Client: The target is a 3'-5' exonuclease from an unclassified Bacteroidota bacterium, possibly just one domain of it.

Target sequence: MNNSYQSKITKEEIAELPLTKFNEEIIVIDNKKKLEAIIADLKKERILGFDTETRPAFKKGRTNKVALLQLSSEHKAYLFRLNKIGLPDSLKEILSDDKTLKIGIAIRDDIKILQKLNKFEANSFVELQQFVKQFNIENNGMKKLAGIVLKSKISKAQQLSNWENETLTEAQLNYAATDAWICYKIYKKLSAI

Starting minibinder: MDDELEYAIKIAIKVIRMAIKALEDSDGNEEDTIIILKQLLKRMIEFIKFLEEYFERKKRERQ

Co-folded model of the target and the binder:
């Protein structure tokens, strides 16, 4: 089924759209205590929105560790604080699972940084920047794709925030959850599922 | 310029490019603009601190 989408959207058109954010359950994982139960729940999902956050360091030779991995379904966003727990084997199994789609934007570097923490074979990742082309969508940034596909705008204000803070702020949690969830929503809408 | 300094400058440029993109995406929202600029300033202060430590160390190595 081929819906007619705008090929491009302007800044002015986006400005008129309603703001959206993820408003449901955000689960922050900063220790391994409940990890098995969380992974069991994630394995029930066939499609997950995917994103990461980092804080690039100025010193060469230091490992630039991913601070946050976001996986989101329709109603739950799982925020894994990798600077606190690393990339556990059970979590990397989700990233290697060919039965679970991981949907993101500009994901090549995200995958590489995760693989530096714990080696894994990346399976069933979907790059929205490529996926949208079959619908004659030429824009490829998250803000523009949300505008074209979801008729919504999103805030990017927390993009440079410190993802290594001891406690993430409510604004940081909402931003990170929204970014992964938006990828999920765009994929679901375009796939008519 | 040695590898250490070159790398740090590349990271500073990356942070500035991230800030430019975030400001463009904020579309004139005043609260978001202030948040982004404050975060950029914090990162630039970190960069300057790195440079001060780097040059002090290089000065000592020449002695």
């Amino acid at each position: 089924m081929n819906n007619s989408y705008q090929s491009k959207i302007t800044k002015e058109e986006i400005a008129e759209l309603p703001l959206t954010k993820f408003n449901e359950e955000i689960i922050v994982i900063d220790n391994k205590k409940k990890l098995e139960a969380i992974i069991a729940d994630l394995k029930k999902e066939r499609i997950l929105g995917f994103d990461t956050e980092t804080r690039p360091a100025f010193k060469k030779g230091r490992t630039n560790k991913v601070a946050l991995l976001q996986l989101s379904s329709e109603h739950k966003a799982y925020l894994f604080r990798l600077n606190k727990i690393g990339l556990p084997d059970s979590l990397k199994e989700i990233l290697s699972d060919d039965k679970t789609l991981k949907i993101g934007i500009a994901i090549r570097d995200d995958i590489k940084i995760l693989q530096k923490l714990n080696k894994f074979e990346a399976n069933s990742f979907v790059e929205l920047q490529q996926f949208v082309k079959q619908f004659n969508i030429e824009n490829n940034g998250m803000k523009k794709l949300a505008g074209i596909v979801l008729k919504s705008k999103i805030s990017k204000a927390q993009q440079l925030s410190n993802w290594e803070n001891e406690t993430l702020t409510e604004a940081q949690l909402n931003y990170a959850a929204t970014d992964a969830w938006i990828c999920y929503k765009i994929y679901k809408k375009l796939s008519a599922i | 310029m040695d590898d250490e300094l070159e790398y740090a400058i590349k990271i500073a440029i990356k942070v500035i490019r991230m800030a430019i993109k975030a400001l463009e995406d904020s579309d004139g929202n005043e609260e978001d603009t202030i948040i982004i600029l404050k975060q950029l300033l914090k990162r630039m202060i970190e960069f300057i601190k790195f440079l001060e430590e780097y040059f002090e160390r290089k000065k000592r190595e020449r002695q």

What is the site like?

Consultant: It consists mainly of two target loops. One, R55 to K60, surrounds the aromatic F58 with positive charges. The other, S155 to N162, offers nonpolar surface at A157 and L160. The binder lays two helices across them. Every structure and every gain, loss or tie I describe is a computational estimate, not a measurement.

Client: Give me a call on A to R at position 22 with I to V at position 35: keep, cut, or indifferent?

Consultant: Cut; predicted binding worsens. On the first helix, A22 only grazes the target, whereas arginine lies against target K156 and hydrogen-bonds to Q159. On the second, valine still meets target A157. However, binder D25 stops resting against target K143 and K156. Either mutation could be responsible, and the starting design remains the current lead.

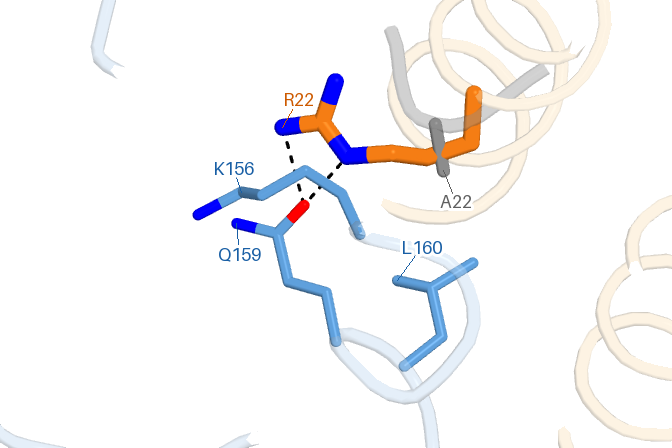
A to R at position 22, with the old side chain gray, the new one orange, and target K156, Q159 and L160 blue. Only one of the repeated predictions is pictured each time, with dashes for its possible hydrogen bonds; the text goes by what most predictions agree on, which may be fewer bonds.

Client: Characterise the effect of E to V at position 46 with F to D at position 50.

Consultant: Unfavourable: modelled binding suffers. Both sit on the second helix. Valine still touches target F58 but gives up the salt bridge to R55, while aspartate hardly reaches target F58 and K59, which the phenylalanine covered. A new salt bridge from binder E53 to target K59 apparently cannot compensate.

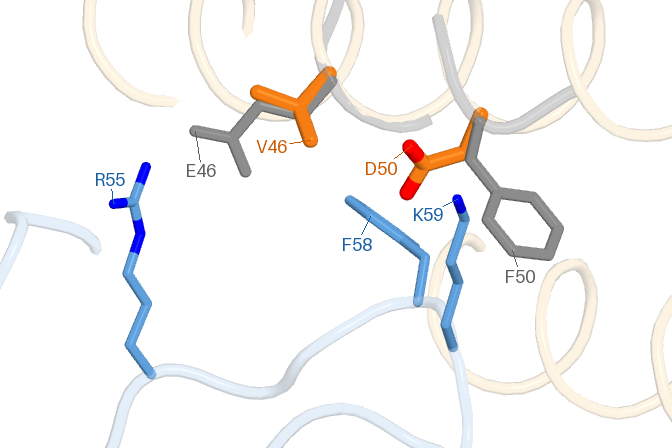
E to V at position 46 and F to D at position 50, beside target R55, F58 and K59.

Client: Assess whether E to Q at position 46 with F to V at position 50 damages binding.

Consultant: It doesn't; predicted binding is stable, and the current lead stays. Glutamine replaces the salt bridge to target R55 with a hydrogen bond, valine maintains contact with target F58 and K59, and binder E53 again pairs with that lysine. Comparing this with the previous candidate suggests that a polar partner for R55, nonpolar cover for F58, or both, matter here.

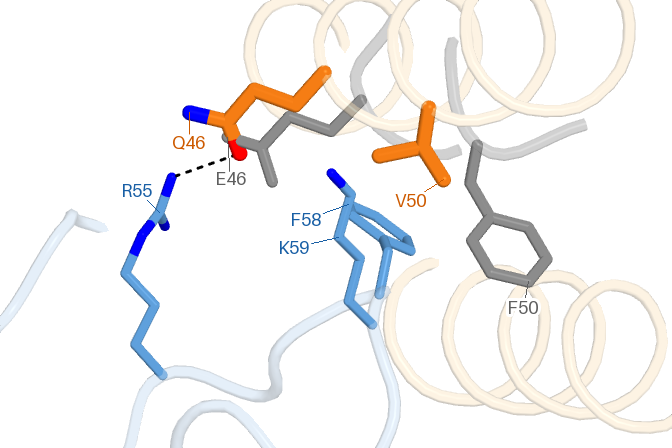
E to Q at position 46 and F to V at position 50, beside target R55, F58 and K59.

Client: Evaluate the effect on affinity of I to T at position 11 with Q to N at position 39.

Consultant: Computed affinity increases, making this the current lead. On the first helix, threonine retains isoleucine's contacts with target P56, A57 and F58, and adds a hydrogen bond to the A57 backbone. On the second, the shorter asparagine stays against target L160 and S161 but loses the bond to the S161 backbone. Binder L40 now reaches target L160 too. A closer fit is plausible, though neither mutation can be credited alone.

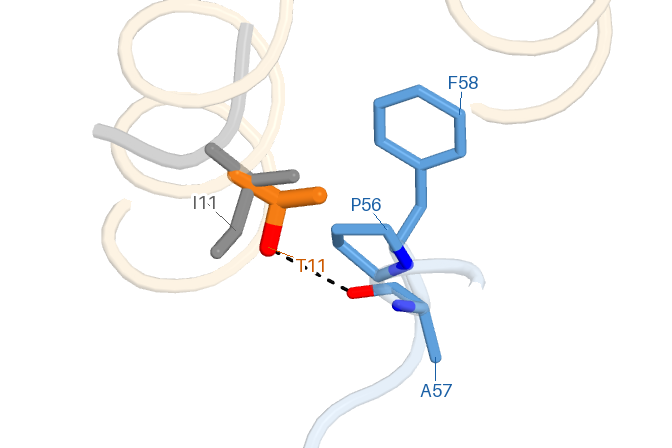
I to T at position 11, with target P56, A57 and F58.

Client: What is the net effect of F to Y at position 50?

Consultant: A net gain in predicted binding, so it is carried forward. Tyrosine lies against target F58 and K59 just as phenylalanine does, while binder D25 loses some contact with target K143. The contacts don't explain the gain; perhaps a ring with a polar tip suits a spot beside lysine.

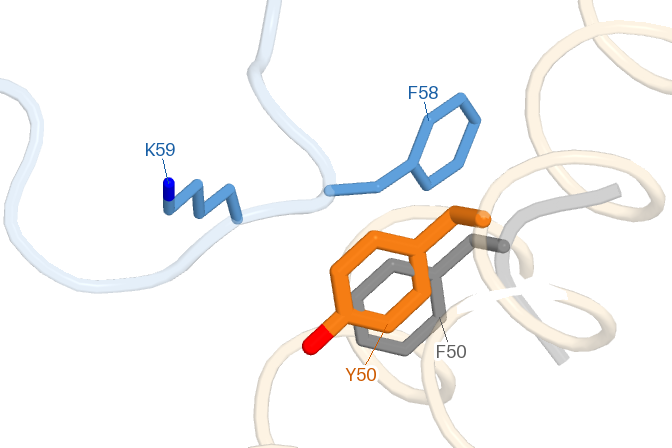
F to Y at position 50, with target F58 and K59.

Client: Keep, cut, or indifferent on D to E at position 32?

Consultant: Cut; binding is expected to worsen. Either acid on the second helix hydrogen-bonds to target S155 and touches A157. The losses lie elsewhere: binder D3 drops its salt bridge to target K60, and binder T11 its contact with target P56 and bond to A57. These distant shifts may outweigh the contacts gained, such as binder M18 with target Q159.

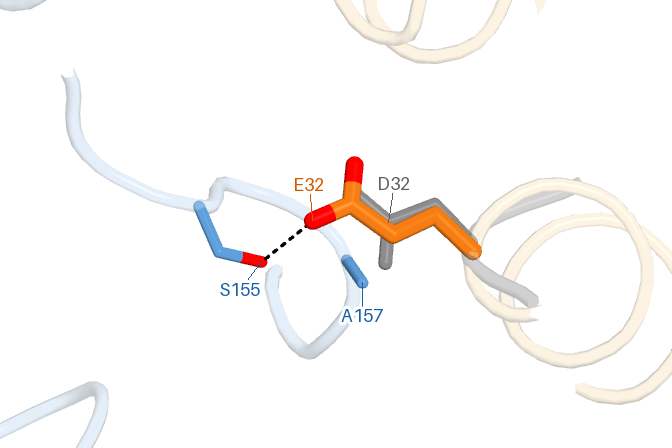
D to E at position 32, with target S155 and A157.

Client: How would you characterise M to I at position 18?

Consultant: Unfavourable: computed binding suffers. This first-helix residue keeps target L160 and adds Q159, but binder T11 loses its hold on target P56 and A57, hydrogen bond included. Isoleucine branches near the backbone and may seat the helix differently from flexible methionine.

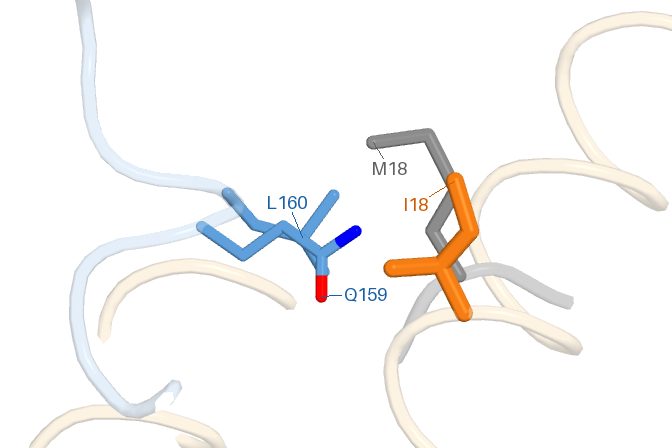
M to I at position 18, with target Q159 and L160.

Client: Does Y to D at position 7 with T to F at position 11 damage binding?

Consultant: It does; predicted binding suffers severely. On the first helix, Y7 spans target F58, K59 and K60 and hydrogen-bonds to K65, whereas aspartate finds no lasting contact despite those positive charges. Phenylalanine at 11 keeps target P56 and F58 but loses A57. Binder D3 also parts from target K60, and binder A8 from target F58. Removing one ring and crowding in another may both disturb the fit on this loop.

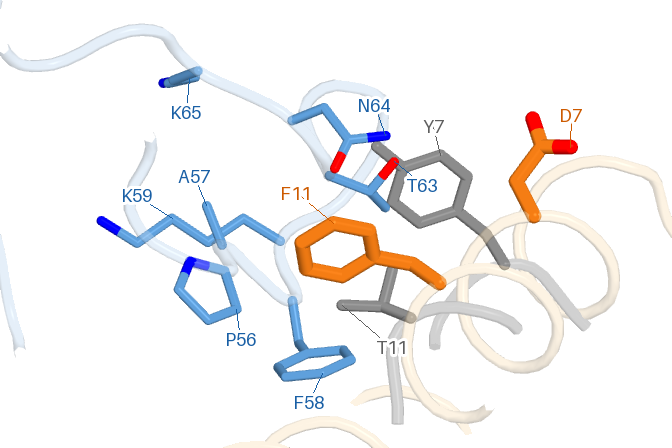
Y to D at position 7 and T to F at position 11, with target residues including P56, A57, F58, K59 and K65.

Client: Evaluate A to L at position 22 with R to W at position 43.

Consultant: Modelled affinity increases, and this candidate becomes the current lead. Leucine reaches target K156, Q159 and L160, a surface alanine only skims. On the second helix, R43 holds a positive charge near target R55. Tryptophan removes that, lies against target R55, P56 and N162, and hydrogen-bonds to the backbone of L160 instead of P56. Relieved repulsion and better filling are likely reasons, though their shares are unknown. The gain comes even as binder T11 lets go of target A57.

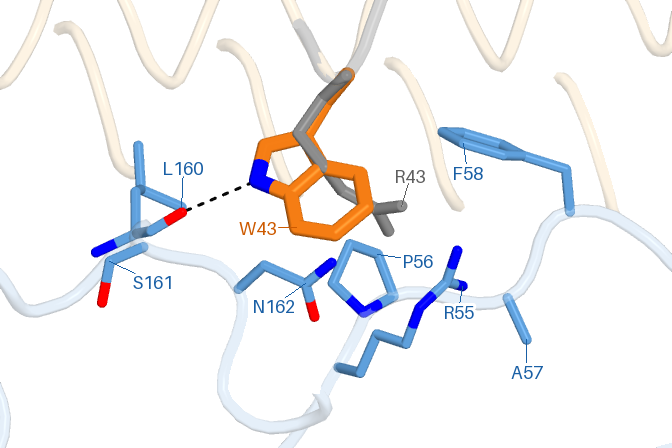
R to W at position 43, with target residues including R55, P56, L160 and N162.

Client: What is the net effect of D to E at position 32 in this current lead?

Consultant: No net effect is predicted, so aspartate stays. The contacts with target S155 and A157 persist, this time without losses elsewhere. The earlier penalty seems to depend on the surrounding sequence.

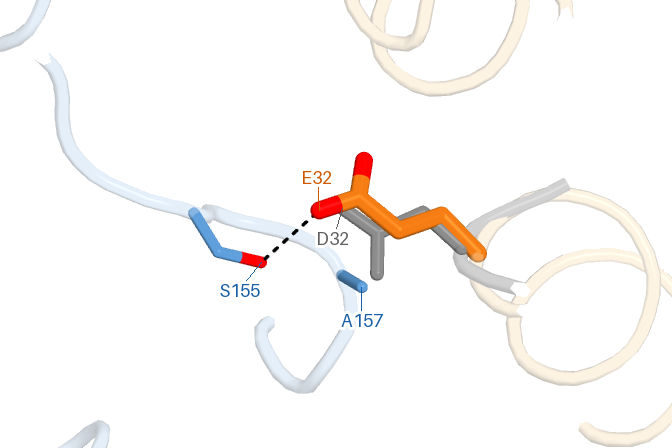
D to E at position 32, beside target S155 and A157.

Client: Give me a call on E to D at position 46.

Consultant: Cut; computed binding worsens. The salt bridge to target R55 and contact with F58 both survive, and binder T11 even regains its bond to target A57, so the contacts offer no explanation. Since glutamine is tolerated in an earlier pair, reach may matter more than charge.

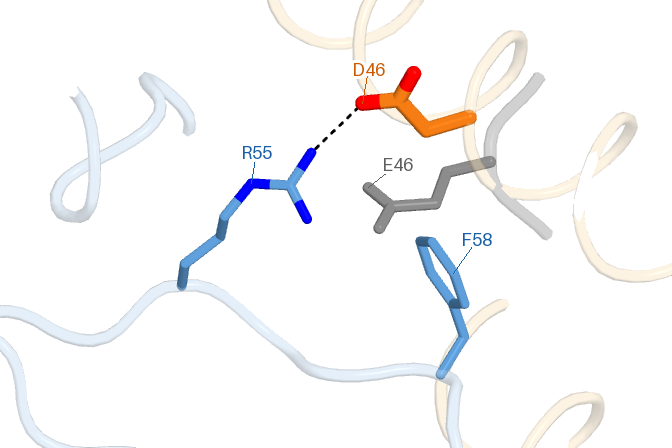
E to D at position 46, with target R55 and F58.

Client: Characterise A to I at position 19 with F to L at position 47.

Consultant: Neutral: predicted binding is essentially unaltered, and neither is adopted. On the first helix, isoleucine settles against target L160, which alanine only brushes. On the second, leucine takes over phenylalanine's contact with target F58. Both may be harmless, or their effects may cancel.

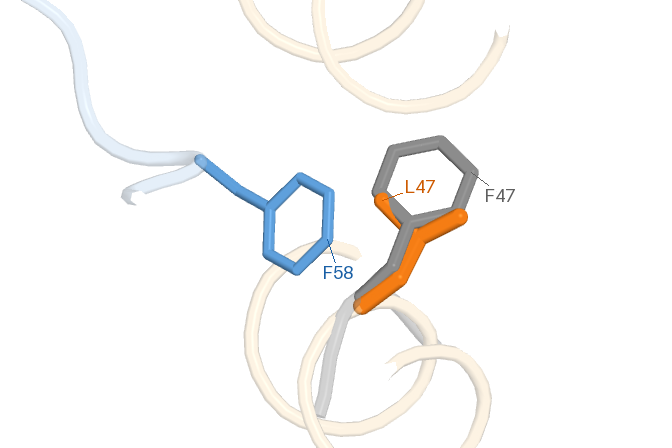
F to L at position 47, with target F58.

Client: Assess whether D to E at position 3 damages binding.

Consultant: It doesn't; modelled binding is stable, and the current lead stands. Near the start of the first helix, either acid touches target K60 and forms a salt bridge with it. The flexible lysine probably accommodates both lengths.

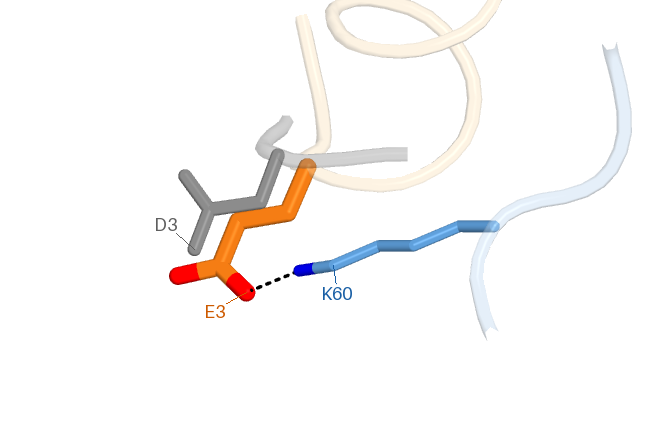
D to E at position 3, with target K60.

Client: Evaluate the effect on affinity of A to Y at position 19 with D to M at position 25.

Consultant: Predicted affinity decreases sharply. Tyrosine gains closer contact with target L160 and a hydrogen bond to its backbone, while methionine preserves the bond from the binder's backbone to target K143. Yet contacts vanish along the first helix: binder A8, M18 and E24 lose target F58, Q159 and K11, respectively. The bulky ring may displace the helix, or losing an acid near a lysine may hurt.

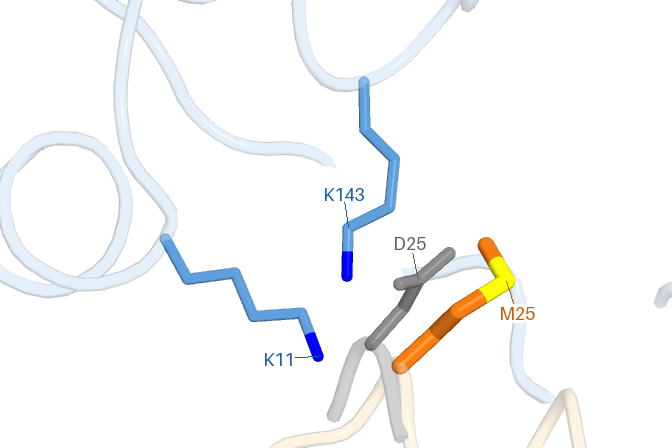
D to M at position 25, with target K11 and K143.

Client: What is the net effect of combining D to E at position 3 with D to E at position 32?

Consultant: No net effect on computed binding, so neither is kept. The salt bridge to target K60 and hydrogen bond to target S155 remain, although binder E3 is less snug against the lysine and binder I36 loses target A157. This agrees with each mutation's separate result in the current lead.

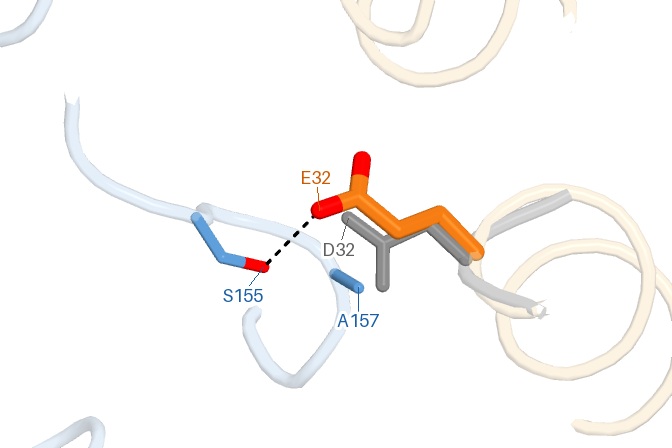
D to E at position 32, near target S155 and A157.

Client: Which design is best overall?

Consultant: The one carrying I to T at position 11, A to L at position 22, Q to N at position 39, R to W at position 43 and F to Y at position 50. It is predicted to bind far better than the start, with a confidently modelled interface.

Final sequence: MDDELEYAIKTAIKVIRMAIKLLEDSDGNEEDTIIILKNLLKWMIEFIKYLEEYFERKKRERQ

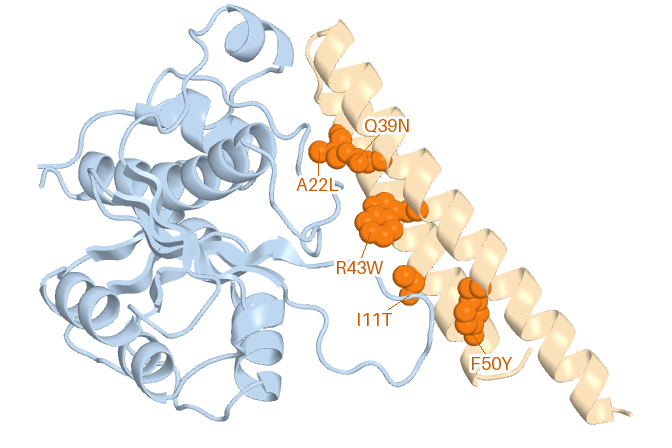
The final complex, with the target pale blue, the binder pale orange and side chains that differ from the start as orange spheres.

Client: So what does this target want from a binder?

Consultant: The predictions favour enclosing target F58 with binder Y7, A8, T11, F47 and Y50. Tyrosine at 50 is the only gain isolated to one mutation; smaller nonpolar residues at 47 or 50 are tolerated in paired changes. Around target L160, they favour flexible M18, nonpolar L22 and the short amide N39, with W43 bridging both loops in place of a positive charge. Binder acids complete the interface: D or E at 3 for target K60, D at 32 for target S155 (E only in some backgrounds), and the longer E at 46 for target R55.

They disfavour isoleucine at 18 and aspartate at 46, along with the binder pairs R22 with V35, V46 with D50 and, most strongly, D7 with F11 and Y19 with M25. Judge any new contact against what the rest of the interface gives up.